# Swapping Side Chains on a Helical Minibinder for a GntR Family Regulator

The target is a GntR family transcriptional regulator from Verrucomicrobiaceae; the sequence shown may be only one domain of it. The binder is a small helical protein of 71 residues.

Target sequence: MLPFRFQILDGIPVSDQLVKAVQRAVLTGELAAGEKFPSVRVLAQELRISPTTAHKAVLELRDSGFLATRPGAGMVVVTPVGGSREQLVAQLIPACRDLLRQASLLGLTPDETLDAVRRALSEKP

Starting binder sequence: GFESFEELAEEAIEFLEGESEEAAEEARLYVEFLIEDKEEEGLSDEEMFEALREFLIDLFKENGFDEDFLD

Here is the predicted structure of the unmutated complex.
């Protein structure tokens, strides 16, 4: 049983989805720093994904500062330097780029786009 | 065929170093992970060999290399 929730969605590379799910779990506290993380072999078996897909996700998580190898302890969860809130906000940037692209196609200015976001946040009957 | 985890790792990585440094590095790092798993989970020599072979088959497929090398 994995220490975090994960469901595979079609249309997105599985390794990218796994990376984001683990990053979210660490940044929200679902996975605590110092917690043992499953090996690549166990991860592949539990998720029914190829070993290379699991390996790529683990390498990306290590390279982005969410996992570390500890001699004799295997892979452990770490909290990236620079604060978890900034990392959570950064995960919104791709969606924001898509919004700005759509707004540009409609001929809207950035200010008009921000106003639309504020209106959506207000939720009017 | 190959007779041990160490022989498989050495031969496959040498082959990959001639074909793709990216694939060779990926294989080297996975070998390091498996050695750690053996220490943590007590994997048998057979389990180590089969896990590496399974990974390499998948890696060769991804890169278009001849999987018969691994037989």
């Amino acid at each position: 049983m994995l220490p975090f929730r994960f469901q595979i969605l079609d249309g997105i590379p599985v390794s990218d989805q796994l990376v984001k799910a683990v990053q979210r779990a660490v940044l929200t506290g679902e996975l605590a720093a110092g917690e043992k993380f499953p090996s690549v072999r166990v991860l592949a078996q539990e998720l029914r994904i190829s070993p290379t897909t699991a390996h790529k996700a683990v390498l990306e998580l290590r390279d982005s500062g969410f996992l570390a190898t500890r001699p004799g302890a295997g892979m452990v969860v770490v909290t990236p330097v620079g604060g978890s809130r900034e990392q959570l906000v950064a995960q919104l940037i791709p969606a924001c780029r898509d919004l700005l692209r759509q707004a540009s196609l409609l001929g809207l200015t950035p200010d008009e786009t921000l106003d639309a976001v504020r209106r959506a946040l207000s939720e009017k009957p | 065929g190959f007779e041990s985890f160490e022989e498989l790792a050495e031969e496959a990585i040498e082959f990959l170093e001639g074909e793709s440094e990216e694939a060779a590095e990926e294989a080297r790092l996975y070998v390091e992970f498996l050695i750690e798993d053996k220490e943590e989970e007590g994997l048998s020599d057979e389990e180590m060999f089969e896990a590496l072979r399974e990974f390499l088959i998948d890696l060769f497929k991804e890169n278009g290399f001849d999987e018969d090398f691994l037989d």

The target site combines helical residues (V40 to V42, P51 to R62), strand residues (T69, R70, A73 to M75) and the loops around K36, S39, S50 and G72. It offers nonpolar patches at V40, V58, L59 and M75, positive charges at K36, R41, K56 and R62, and a central histidine, H55. The binder meets it mainly with its second and third helices. On helix 2, L29, Y30 and F33 supply nonpolar and aromatic surface, while E36, E40 and E41 supply polar contacts and negative charge. On helix 3, F55 lies against target P51, T52 and H55, with D58 and E62 nearby.

Both the complexes and the verdicts on them are computed, not measured in a laboratory. Each step below is compared with the current lead, which at first is the starting design.

1. The first swap is Y to I at position 30, on helix 2. In the current lead, the tyrosine rests against target V40 and H55. Computed binding goes down, and the starting design stays in the lead. The isoleucine has no reliably predicted placement, so there are no new contacts to read. A likely reason is the loss of the aromatic ring beside H55.

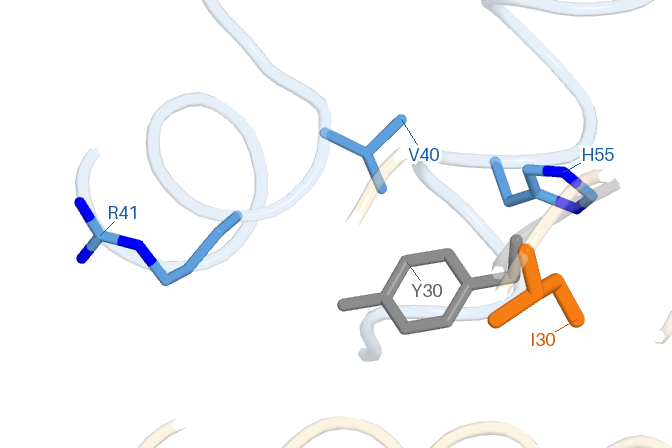
Y to I at position 30, near target V40, R41 and H55, with the old side chain gray, the new one orange and the target's residues blue. In every panel, a dashed line is a polar contact in that particular model; the text counts only contacts that most of the models share.

2. Next comes E to R at position 40, further along helix 2. The glutamate forms a salt bridge with target K36 and lies against A73. The swap is predicted to be tolerated, with computed binding about level, and the lead does not change. The arginine hydrogen-bonds to the backbone of target F37 and still touches A73. Probably one polar contact makes up for the other, even though the charge is reversed.

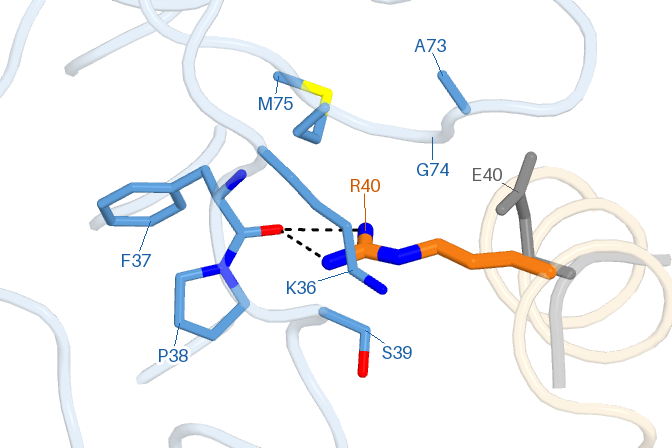
E to R at position 40, near target K36, F37, A73 and G74.

3. This step returns to position 30 with Y to L. The tyrosine's partners are again target V40 and H55. The outcome is a fall in computed binding, so the tyrosine stays. Like isoleucine, leucine gets no dependable placement here. Both are nonpolar but lack a ring, which suggests that greasiness alone does not replace the tyrosine.

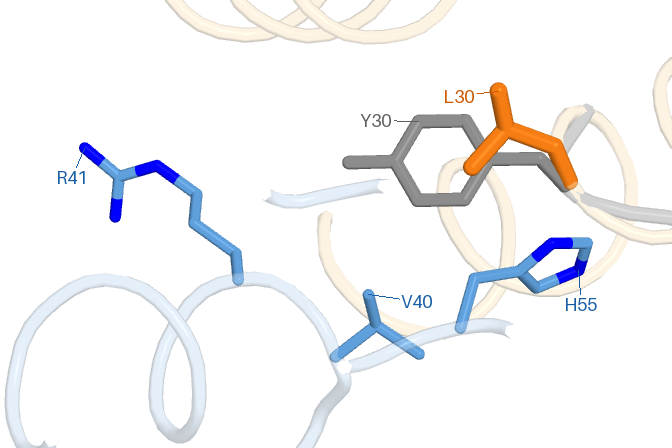
Y to L at position 30, near target V40, R41 and H55.

4. Two swaps are made together: E to D at position 36 and E to D at position 41, both on helix 2. E36 hydrogen-bonds to the backbone of target G72 and lies against G74; E41 forms a salt bridge with R41 of the target. Computed binding hardly moves, and the current lead is kept. D41 retains its salt bridge, whereas D36 has no lasting contact with the target. Aspartate is the shorter side chain, which may explain the lost reach at 36, but the pair cannot show what either swap does alone.

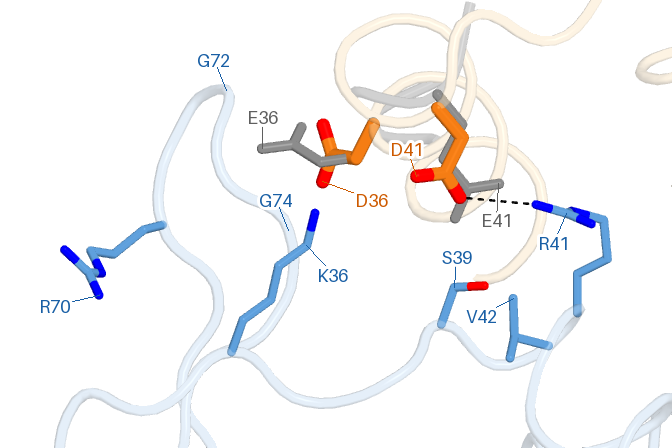
E to D at positions 36 and 41, near target R41, G72 and G74.

5. Position 26, near the start of helix 2, changes from E to F. The glutamate lies against target H55. Computed binding goes up by a large margin, and this design becomes the current lead. The phenylalanine covers T52, H55, K56 and L59, and its backbone hydrogen-bonds to H55. Elsewhere, binder E40 now also touches G72, and E62 touches T52. A large aromatic side chain probably covers this surface better than a charged one.

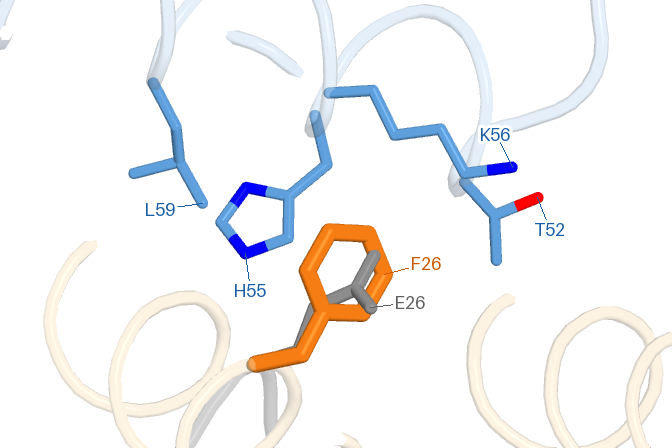
E to F at position 26, near target T52, H55, K56 and L59.

6. Y to R at position 30 is the next swap. In the new lead, the tyrosine still rests against target V40 and H55, and its backbone also hydrogen-bonds to H55. The change is predicted to be strongly damaging, and F26 and Y30 both stay in the lead. No trustworthy placement is predicted for the arginine. It brings a positive charge and no aromatic ring to a spot beside nonpolar V40, a plausible reason for the drop.

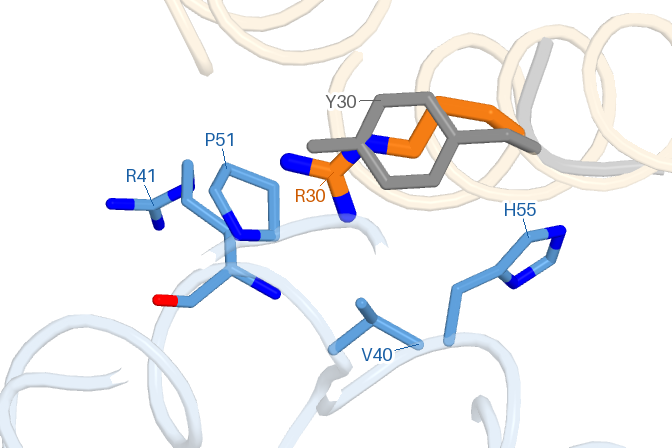
Y to R at position 30, laid onto the earlier design's pose, near target V40, R41, P51 and H55.

7. Here F becomes V at position 33 and E becomes I at position 41, both on helix 2. F33 fills the space against target V40, H55, V58 and L59, while E41 hydrogen-bonds to S39 and forms a salt bridge with R41. Together the swaps are predicted to be severely damaging, so neither is carried forward. Neither new side chain has a reliable placement. The pair gives up both aromatic bulk and a negative charge near R41, and the loss cannot be divided between them.

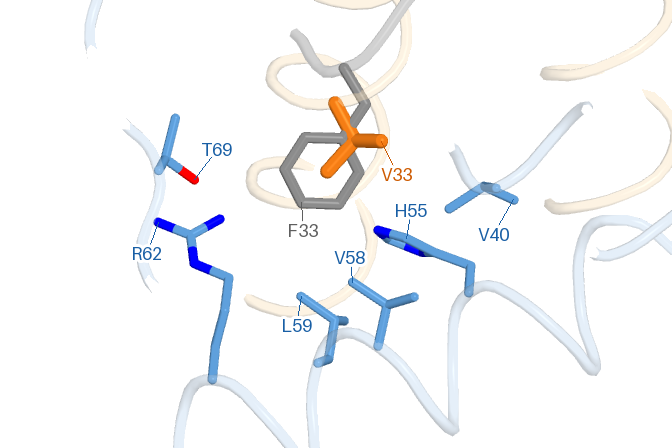
F to V at position 33, from the paired step, near target V40, H55, V58 and L59.

8. L to A at position 43 moves attention to the loop after helix 2. The leucine lies against target R41. With the swap, computed binding goes down, and the leucine is retained. The alanine makes no lasting contact with the target. Nearby, binder D37 gains a salt bridge with R41, but E41 loses its hydrogen bond to S39. Alanine is probably too small to cover R41 as leucine does.

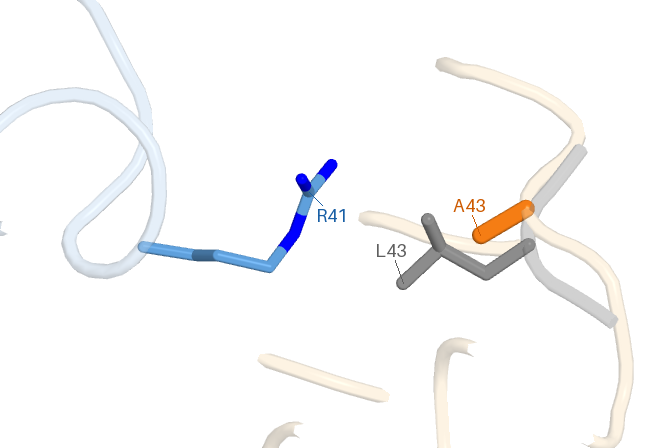
L to A at position 43, near target R41.

9. At position 26, F is swapped for Y. The phenylalanine touches target T52, H55, K56 and L59, with a backbone hydrogen bond to H55. Despite the similar shape of the two side chains, computed binding drops steeply, and F26 remains. The tyrosine hydrogen-bonds to the backbones of T52 and K56, keeps the backbone bond to H55, and still lies against H55, K56 and L59. Binder Y30 loses its own backbone bond to H55, while D37 and D58 gain hydrogen bonds to S39 and to the backbone of T52. These contacts do not explain so large a fall.

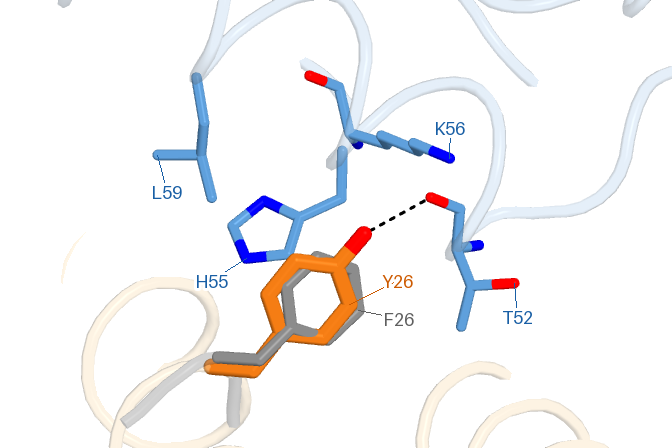
F to Y at position 26, near target T52, H55, K56 and L59.

10. This step pairs E to V at position 40 on helix 2 with D to A at position 58 on helix 3. E40 forms a salt bridge with target K36, hydrogen-bonds to the backbone of A73, and lies against G72 and A73; D58 lies against T52. The pair is predicted to be advantageous, and both swaps enter the current lead. V40 keeps the contact with G72 and A73, while A58 makes only marginal contact with S50, P51 and T52. Elsewhere, E54 loses its contact with P51, and E62 its salt bridge with K56. Valine's nonpolar side chain may suit the small residues G72 and A73, but the gain cannot be assigned to either swap.

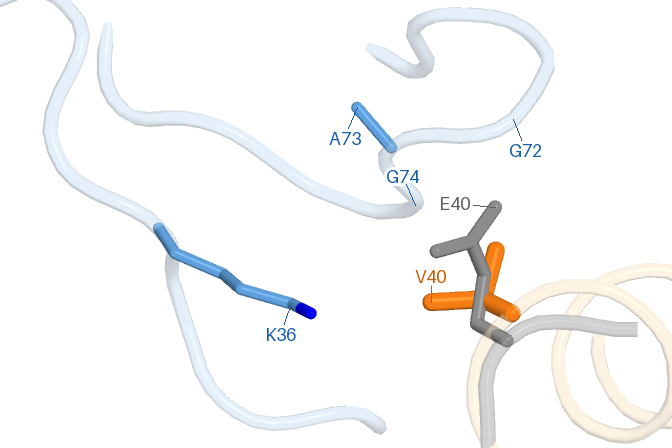
E to V at position 40, from the paired step, near target K36, G72, A73 and G74.

11. E to D at position 62, on helix 3, is tested next. The glutamate hydrogen-bonds to target T52 and lies against it. Computed binding is essentially unchanged, and the lead keeps its glutamate. The aspartate holds the hydrogen bond but not the closer packing, while binder A58 now rests on P51. Retaining the same acidic group probably helps the swap pass without a penalty.

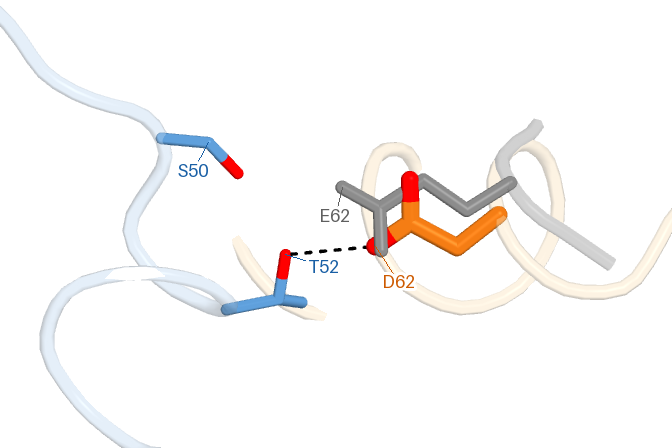
E to D at position 62, near target S50 and T52.

12. Two helix 2 residues change at once: F to H at position 26 and L to M at position 29. F26 covers target T52, H55, K56 and L59 and has its backbone bond to H55; L29 rests on L59. The combination is predicted to be damaging, and the lead stands. H26 touches only H55, while M29 still meets L59. Y30 loses its backbone bond to H55, though A58, L59 and E62 of the binder gain contacts with P51, T52 and K56 respectively. Histidine is smaller and more polar than phenylalanine, a possible cause, but the swaps were not separated.

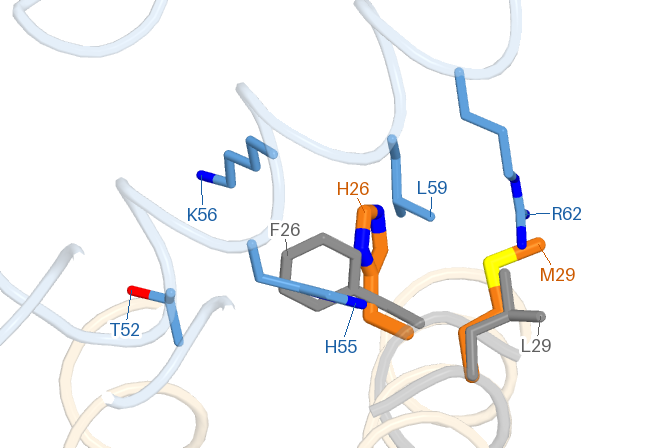
F to H at position 26 and L to M at position 29, near target T52, H55, K56 and L59.

13. The swap is A to F at position 27, on helix 2. This alanine has no lasting contact with the target. Computed binding stays about where it was, and the alanine is kept. The phenylalanine does not reach the target either, although A58 now touches P51 and E62 regains a salt bridge with K56. An aromatic ring can add little directly where it has no target surface to cover.

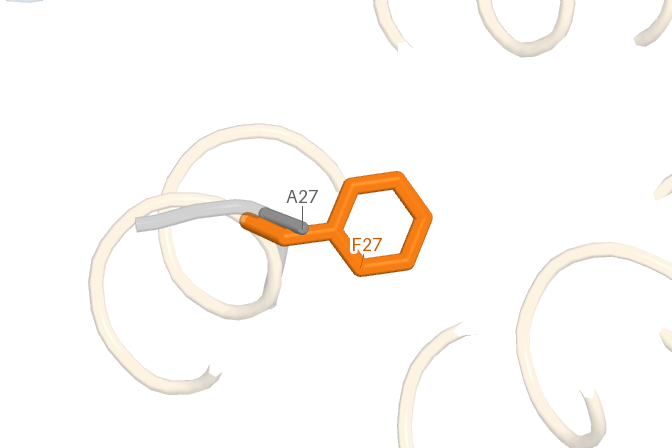
A to F at position 27, with no target residue close enough to be drawn.

14. Position 10, on helix 1, goes from E to R. The glutamate makes no lasting contact with the target. Reversing its charge is predicted to be tolerated, with no clear change, and the lead is unaltered. The arginine is also out of contact, which probably explains the flat result.

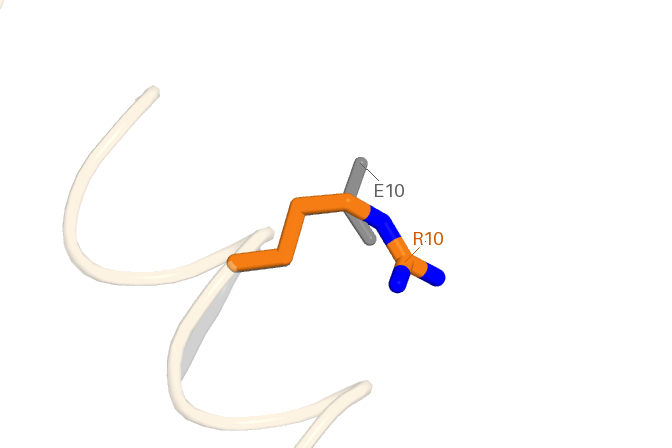
E to R at position 10, with no target residue close enough to be drawn.

15. V to I at position 40 is combined with E to D at position 62. V40 lies against target G72 and A73, and E62 hydrogen-bonds to T52 and packs against it. The pair leaves computed binding about level, so the current lead holds. I40 keeps the valine's contacts, and D62 keeps the hydrogen bond. Binder A58 and L59 also come to rest on P51 and T52. Isoleucine is nonpolar like valine, so a similar result is unsurprising.

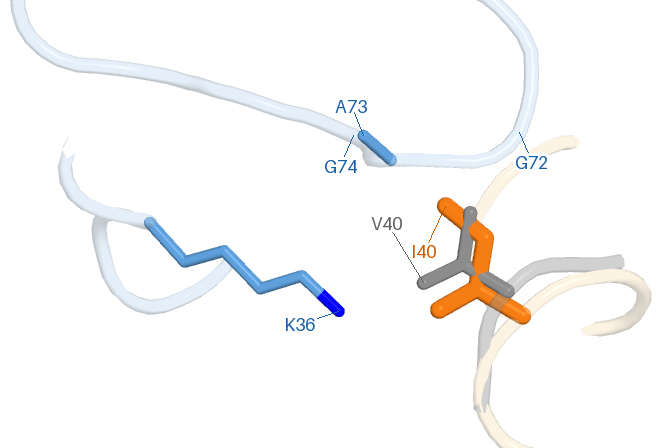
V to I at position 40, from the paired step, near target K36, G72, A73 and G74.

16. L to T at position 29, on helix 2, replaces a side chain that lies against target L59. The prediction shows no meaningful change, and the leucine stays. The threonine hydrogen-bonds to H55 instead of covering L59. A new polar contact may offset the lost nonpolar one.

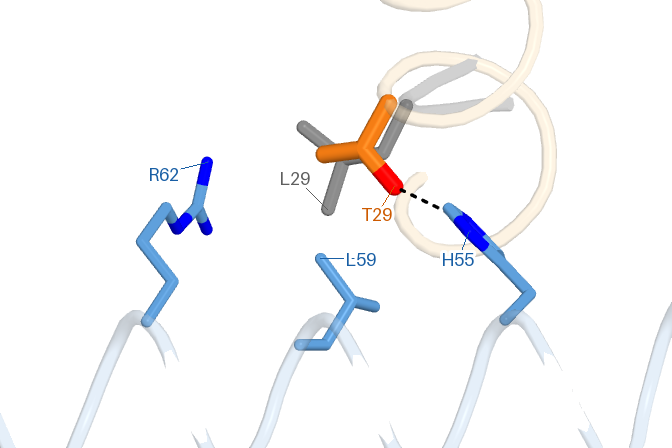
L to T at position 29, near target H55, L59 and R62.

The best design overall is the lead from step 10, which carries F26, V40 and A58. Its computed binding is far better than that of the starting design.

Final binder sequence: GFESFEELAEEAIEFLEGESEEAAEFARLYVEFLIEDKEVEGLSDEEMFEALREFLIALFKENGFDEDFLD

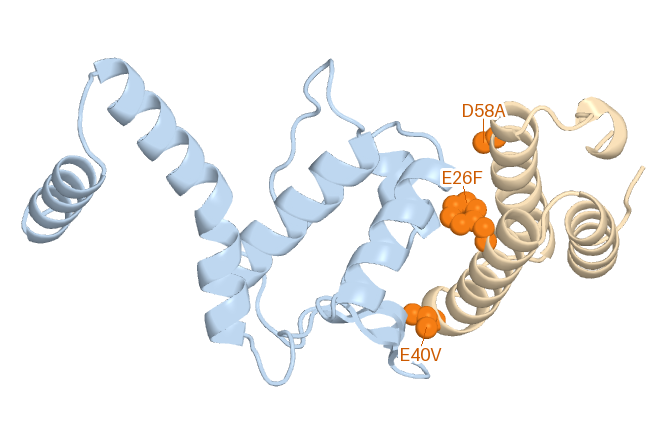
The whole final complex, with the target pale blue, the binder pale orange and the side chains that differ from the start shown as orange spheres.

What does this target want from a binder? The predictions favor an aromatic face on helix 2, centered on target H55. Position 26 carries much of the interface and favors phenylalanine: glutamate is far weaker there, tyrosine is strongly disfavored, and histidine looks poor, though it was tested only alongside another swap. Position 30 favors tyrosine over isoleucine, leucine or arginine. Phenylalanine at 33 has broad nonpolar contact and is best kept, but its one test also changed position 41.

Around the edge, position 43 favors leucine over alanine for covering target R41. An acidic residue at 41 can pair with that same arginine, and aspartate appears to serve as well as glutamate. Position 40 accepts varied chemistry; a small nonpolar side chain against G72 and A73 is a reasonable choice, although valine's benefit was never separated from that of alanine at 58. Position 62 accepts either acid, and position 29 accepts leucine or threonine.

The predictions advise against removing the ring at 30, adding polarity at 26, or trimming the leucine at 43. They also show little to gain from swaps at positions 10 and 27, which do not reach the target.